# Reviewing a minibinder against the nucleoid-associated protein llmg_0128

The site on llmg_0128, a nucleoid-associated protein from Lactococcus lactis subsp. cremoris, posed a problem of mixed chemistry. A binder had to cover an N-terminal helix rich in methionine and glutamine, a C-terminal helix with acidic residues beside hydrophobic ones, and a nonhelical tail ending in leucine, proline and phenylalanine.

Target sequence: MMNMQSMMKQAQKLQKQMQVSQEEIANTTFVGKSAQDLVTVEFSGDRTLKSLNINPDVIDPEDPETLQDMVTDAVNDALSQIEKVTEQKLGKFTKGLPF

Starting design, 94 residues: SKEEADRLILTLLMVNGLVPVVIEAGLKDSAKLMQVFIDAAEKAISNAEKYLKDNDNDDMKAAIKALKKDLKKLKKIHEKRKKIEAAAKKANNQ

The binder's first helix lay along the target's N-terminal helix and also met the tail. A connecting loop and the second helix covered the C-terminal helix, while the third helix made little contact. All structures and binding effects described here were computed, and none was measured.

Each step made one substitution in the baseline, meaning the best design up to that point.

## The target's two ends and the binder's third helix

Step 1 put tyrosine in place of Asp59 in the binder's third helix, and predicted binding was essentially unchanged. Aspartate and tyrosine both rested against target Met4, although binder Ile9 lost its contact with that methionine. Trading a charge for an aromatic ring brought no net benefit, so Asp59 stayed.

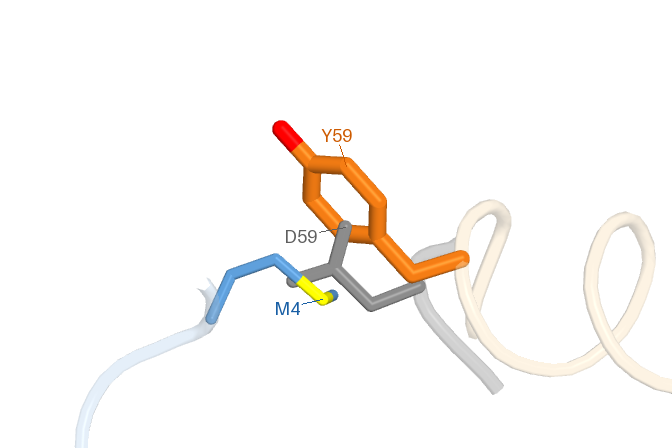
Tyrosine in place of binder Asp59 beside target Met4, with the old side chain gray, the new one orange and target residues blue. Here and below, any dashes link polar atoms that lie close in one sampled model; the text follows the consensus of the predictions, so the two can differ.

Valine in place of Ala44, in the binder's second helix, made step 2 a far poorer predicted binder. Alanine had sat against target Phe99, whereas the valine variant could not be placed on the target with confidence. Two extra methyl groups may have crowded the ring, and valine also suits helices less well. Alanine was kept.

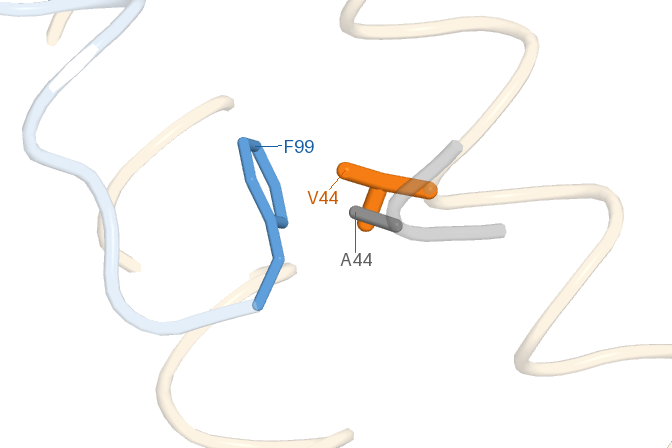
Valine in place of binder Ala44, with target Phe99.

In step 3, lysine in place of Arg81 in the binder's third helix was predicted to be advantageous. Neither residue had a consistent contact with the target, and elsewhere binder Arg7 lost its hydrogen bond to the backbone of target Phe99. The contacts did not explain the gain. Lys81 entered the baseline.

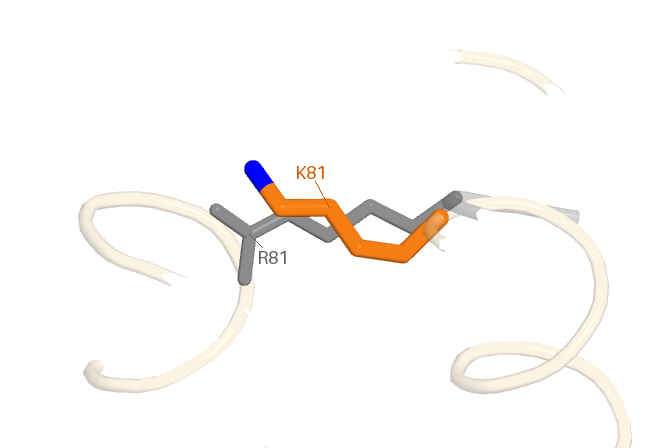
Lysine in place of binder Arg81, with no target residue near enough to draw.

Step 4 introduced lysine in place of Leu10 in the binder's first helix, a change predicted to be tolerated. Lysine preserved leucine's contacts with target Met7, Gln10 and Pro98, reached Met2 and hydrogen-bonded to Gln10. Its long hydrocarbon stem probably stood in for leucine. Elsewhere, binder Arg7 regained its bond to target Phe99, while binder Ser30 lost one to target Glu83. The baseline retained leucine.

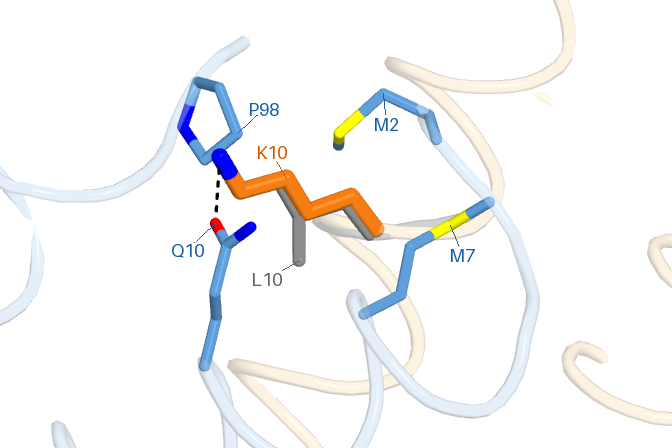
Lysine in place of binder Leu10, among target Met2, Met7, Gln10 and Pro98.

With glutamine in place of Thr11 in the binder's first helix, predicted binding in step 5 was far weaker. Threonine had hydrogen-bonded to the backbone of target Pro98 while lying against Pro98 and Phe99. The variant gave no reliable bound arrangement and was dropped. Glutamine can also donate a hydrogen bond, so its longer reach may have been a poor match for a backbone so close by.

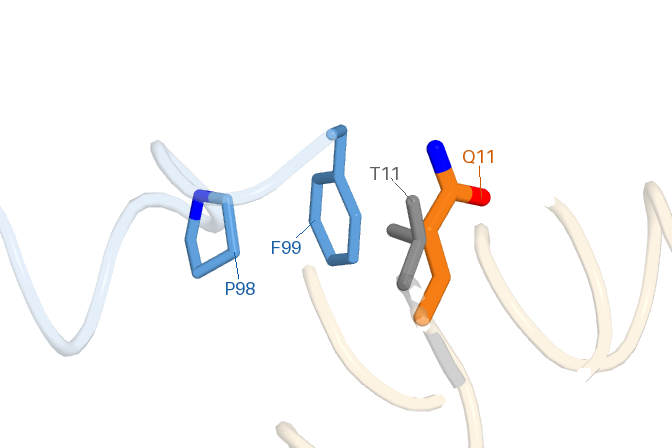
Glutamine in place of binder Thr11, with target Pro98 and Phe99.

Step 6, isoleucine in place of Lys43 in the binder's second helix, was predicted to be severely damaging. Lysine had lain against target Phe99, but with isoleucine the complex was too uncertain for contacts to be assigned. A flexible, unbranched chain may have followed the ring in a way that a shorter, branched one could not. Lys43 remained.

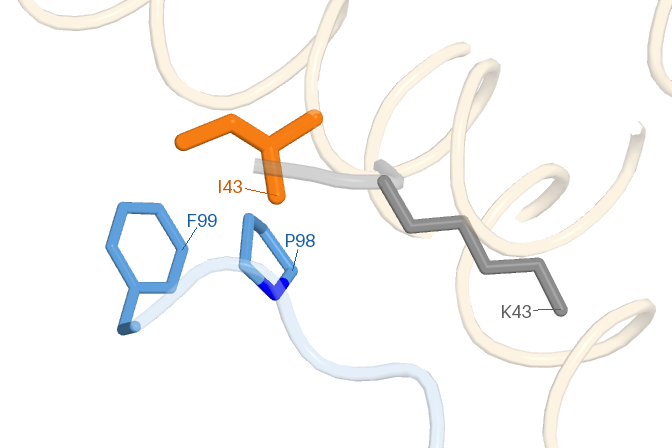
Isoleucine in place of binder Lys43, near target Pro98 and Phe99.

## Along the binder's first helix

Alanine in place of binder Gly17 gave a better predicted binder in step 7. The backbone hydrogen bond to target Gln15 persisted, and the new methyl group met target Ala11. Among other shifts, binder Phe37 gained contacts with target Leu90 and Gly91, and binder Leu13 lost target Met8. Alanine plausibly filled a small gap while steadying the helix, which glycine tends to loosen. Ala17 joined Lys81 in the baseline.

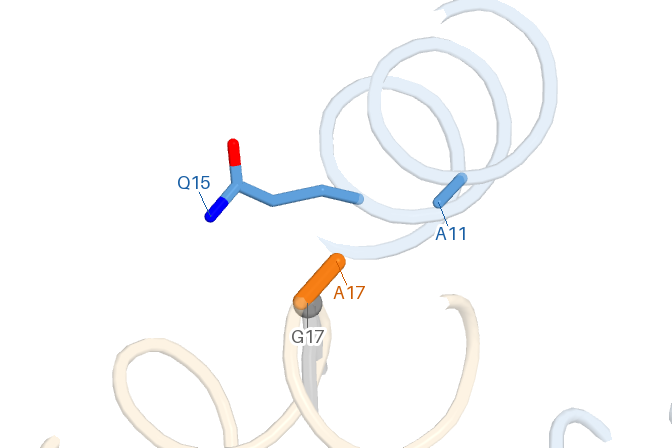
Alanine in place of binder Gly17, with target Ala11 and Gln15.

Step 8 placed glutamate in place of binder Lys2 and left predicted binding about level. Either side chain touched target Met1, which now also met binder Asp6. Indifference to a charge reversal suggested that charge mattered little at this tip of the helix. The substitution was not carried forward.

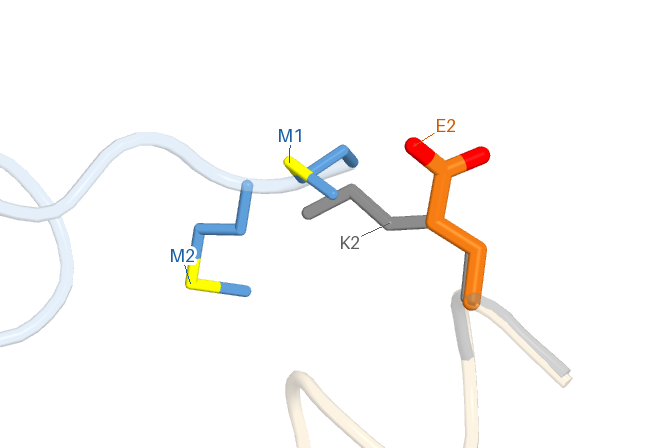
Glutamate in place of binder Lys2, near target Met1 and Met2.

For step 9, phenylalanine in place of binder Val21 produced a much poorer predicted binder. Valine had contacted target Met18 and Gln19, whereas the ring met Gln15 and Gln19. Binder Val22 also lost target Met18, and binder Phe37 lost target Gly91 and Phe93. The ring was probably too large for the space, displacing nonpolar contacts beyond its own position. Valine stayed.

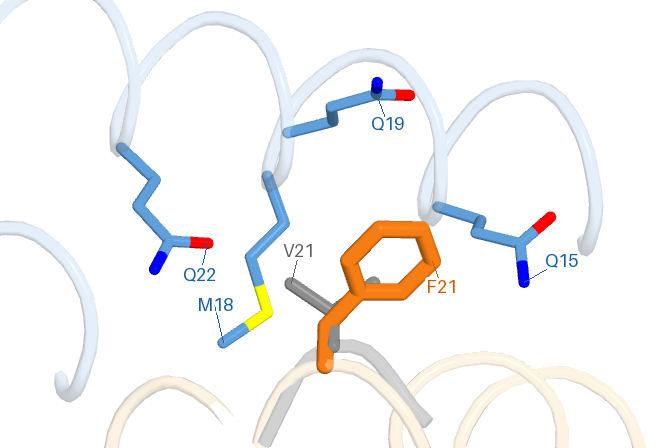
Phenylalanine in place of binder Val21, with target Gln15, Met18, Gln19 and Gln22.

Isoleucine in place of binder Thr11, in step 10, was predicted to be highly damaging. It still touched target Pro98 and Phe99 but had no hydroxyl to bond to the Pro98 backbone, and binder Arg7 and Leu10 both lost contact with that proline. Because isoleucine shares threonine's branching, the result pointed to the missing hydroxyl, the added bulk or both. The baseline was unchanged.

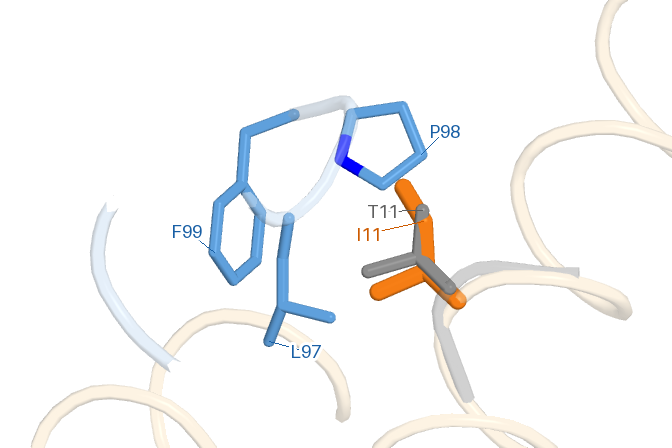
Isoleucine in place of binder Thr11, beside target Leu97, Pro98 and Phe99.

## The target's C-terminal helix and tail

Step 11 put asparagine in place of Lys32 in the binder's second helix, with no appreciable effect on predicted binding. Lysine had lain alongside target Glu87 and formed a salt bridge with it, while asparagine only grazed it. The bridge apparently contributed little, as is common when water competes for both charges. Lysine was retained.

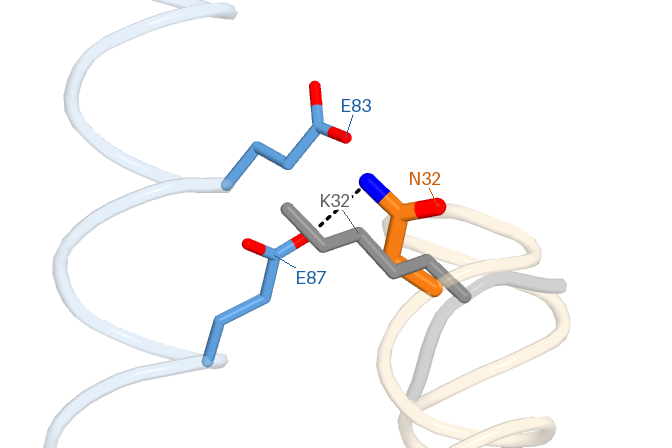
Asparagine in place of binder Lys32, with target Glu83 and Glu87.

Serine in place of binder Lys43 made predicted binding weaker in step 12. The short side chain scarcely reached target Phe99. Although binder Ala44 picked up a contact with that ring, binder Phe37 lost target Leu90, Gly91 and Phe93. Together with the isoleucine result, this suggested a need for lysine's long, unbranched chain, though neither variant separated shape from charge. Serine was set aside.

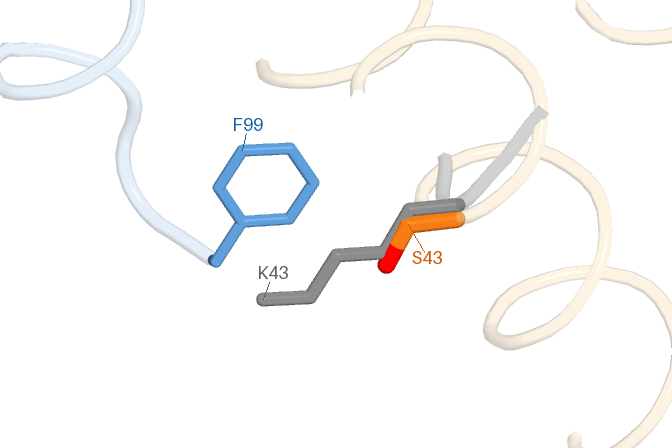
Serine in place of binder Lys43, beside target Phe99.

In step 13, leucine in place of binder Thr11 yielded a far poorer predicted binder. Leucine touched target Leu97 as well as Pro98 and Phe99, but the backbone hydrogen bond was gone, and binder Arg7 again lost target Pro98. All three replacements, polar or hydrophobic, were larger than threonine. The likeliest reading was that the tail needed a compact hydrogen-bond donor here, and Thr11 stayed.

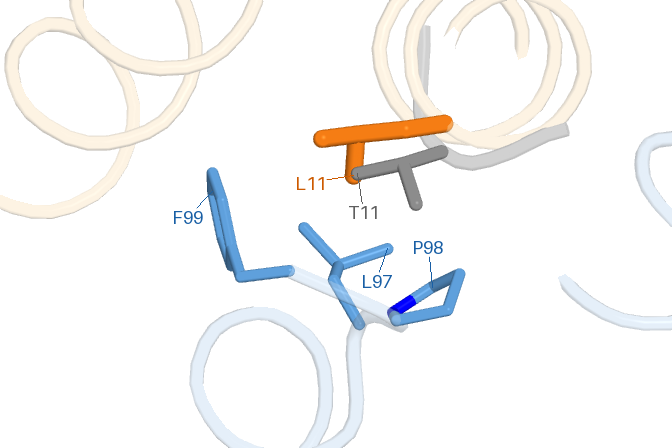
Leucine in place of binder Thr11, with target Leu97, Pro98 and Phe99.

Step 14, isoleucine in place of Val36 in the binder's second helix, was predicted to be tolerated. Valine had only brushed target Gly91 and Thr94, and isoleucine made fuller contact with Gly91. A glycine on the opposing helix presumably left room for the extra carbon, but filling it brought no clear gain. Val36 remained in the baseline.

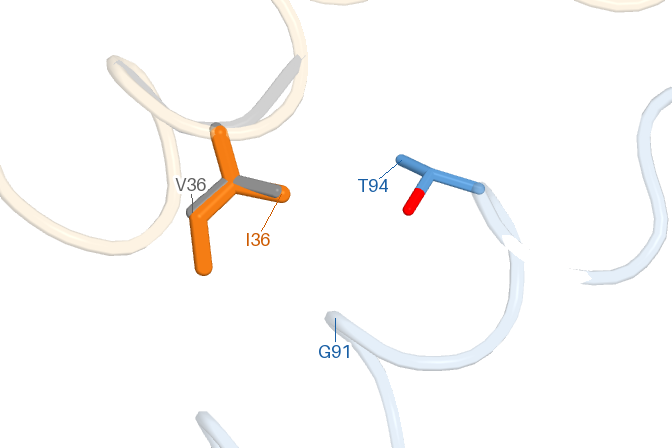
Isoleucine in place of binder Val36, near target Gly91 and Thr94.

With alanine in place of binder Lys32, step 15 was about as good a predicted binder as the baseline. The salt bridge to target Glu87 disappeared, leaving only marginal contact. This agreed with the asparagine result and strengthened the inference that the bridge was dispensable. Alanine was not adopted.

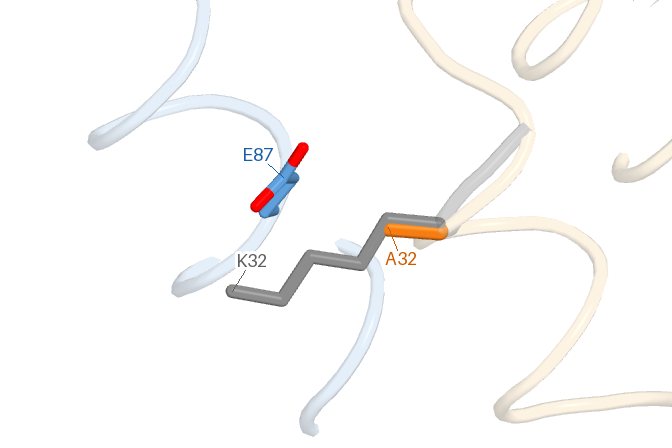
Alanine in place of binder Lys32, beside target Glu87.

Step 16 put tyrosine in place of Asp29 in the binder's connecting loop, and predicted binding was stronger. Aspartate had formed a salt bridge with target Arg47 and touched Glu83 and Thr86, but its charge sat close to the like charges of Glu83 and Glu87. Tyrosine gave up the bridge, kept target Thr86, reached Leu90 and hydrogen-bonded to Gln22.

Relief of repulsion, added nonpolar contact and the new hydrogen bond could each have helped. The surrounding interface also shifted: binder Leu18 gained target Phe93 and binder Leu33 gained target Thr86, for example, while binder Val15 lost target Leu97. Tyr29 was carried forward.

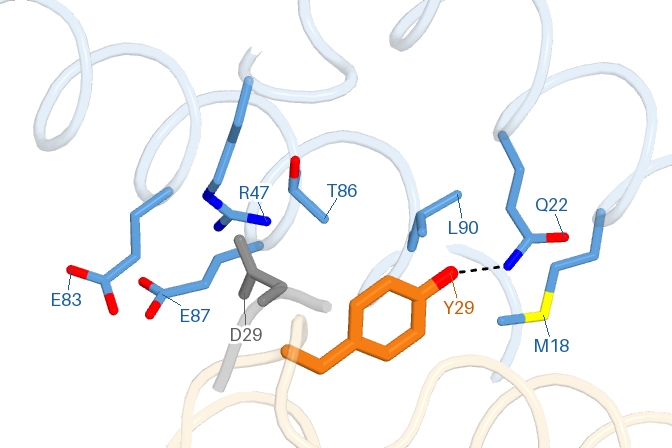
Tyrosine in place of binder Asp29, among target residues including Gln22, Arg47, Glu83, Thr86, Glu87 and Leu90.

## The interface as a whole

The best design overall combined lysine in place of Arg81, alanine in place of Gly17 and tyrosine in place of Asp29. It was a far better predicted binder than the starting design, and its interface was modelled with confidence.

Final sequence: SKEEADRLILTLLMVNALVPVVIEAGLKYSAKLMQVFIDAAEKAISNAEKYLKDNDNDDMKAAIKALKKDLKKLKKIHEKKKKIEAAAKKANNQ

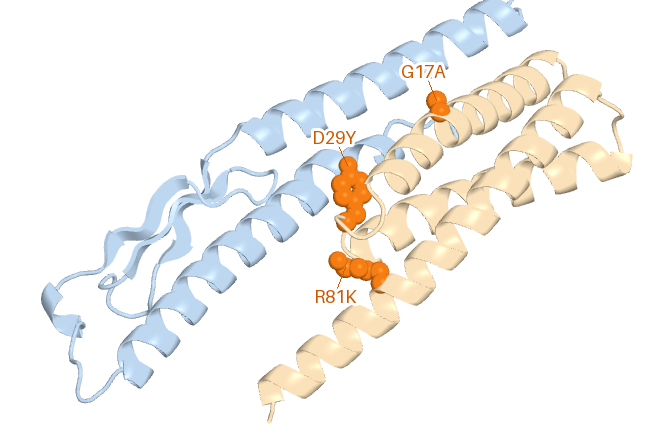
The whole final complex, with the target pale blue, the binder pale orange and side chains that differ from the start as orange spheres.

The predictions favored a largely hydrophobic face spanning both target helices. Binder Ile9, Leu10, Leu13, Met14, Leu18 and Val21 followed the methionine-rich helix, while binder Leu33, Val36, Phe37 and Ala40 covered the region around target Leu90 and Thr94. Most of these positions were never varied, so their importance was inferred from contacts alone. Within that face, the predictions preferred alanine to glycine at binder position 17, and strongly preferred valine to phenylalanine at 21.

The target's tail was the least forgiving region. There the predictions favored threonine at binder position 11, bonded to the backbone of target Pro98, with a long, flexible lysine at 43 and a small alanine at 44 near target Phe99. Beside the acidic patch of target Glu83 and Glu87, they favored a neutral aromatic residue able to hydrogen-bond at binder position 29. Lysine was preferred at 81 for no evident reason, and binder positions 2, 10, 32, 36 and 59 accepted the alternatives tried.

On these predictions, the changes to avoid in the binder were a larger residue at 11, a short or branched one at 43, added bulk at 21 or 44, and a negative charge at 29, even one that formed a salt bridge.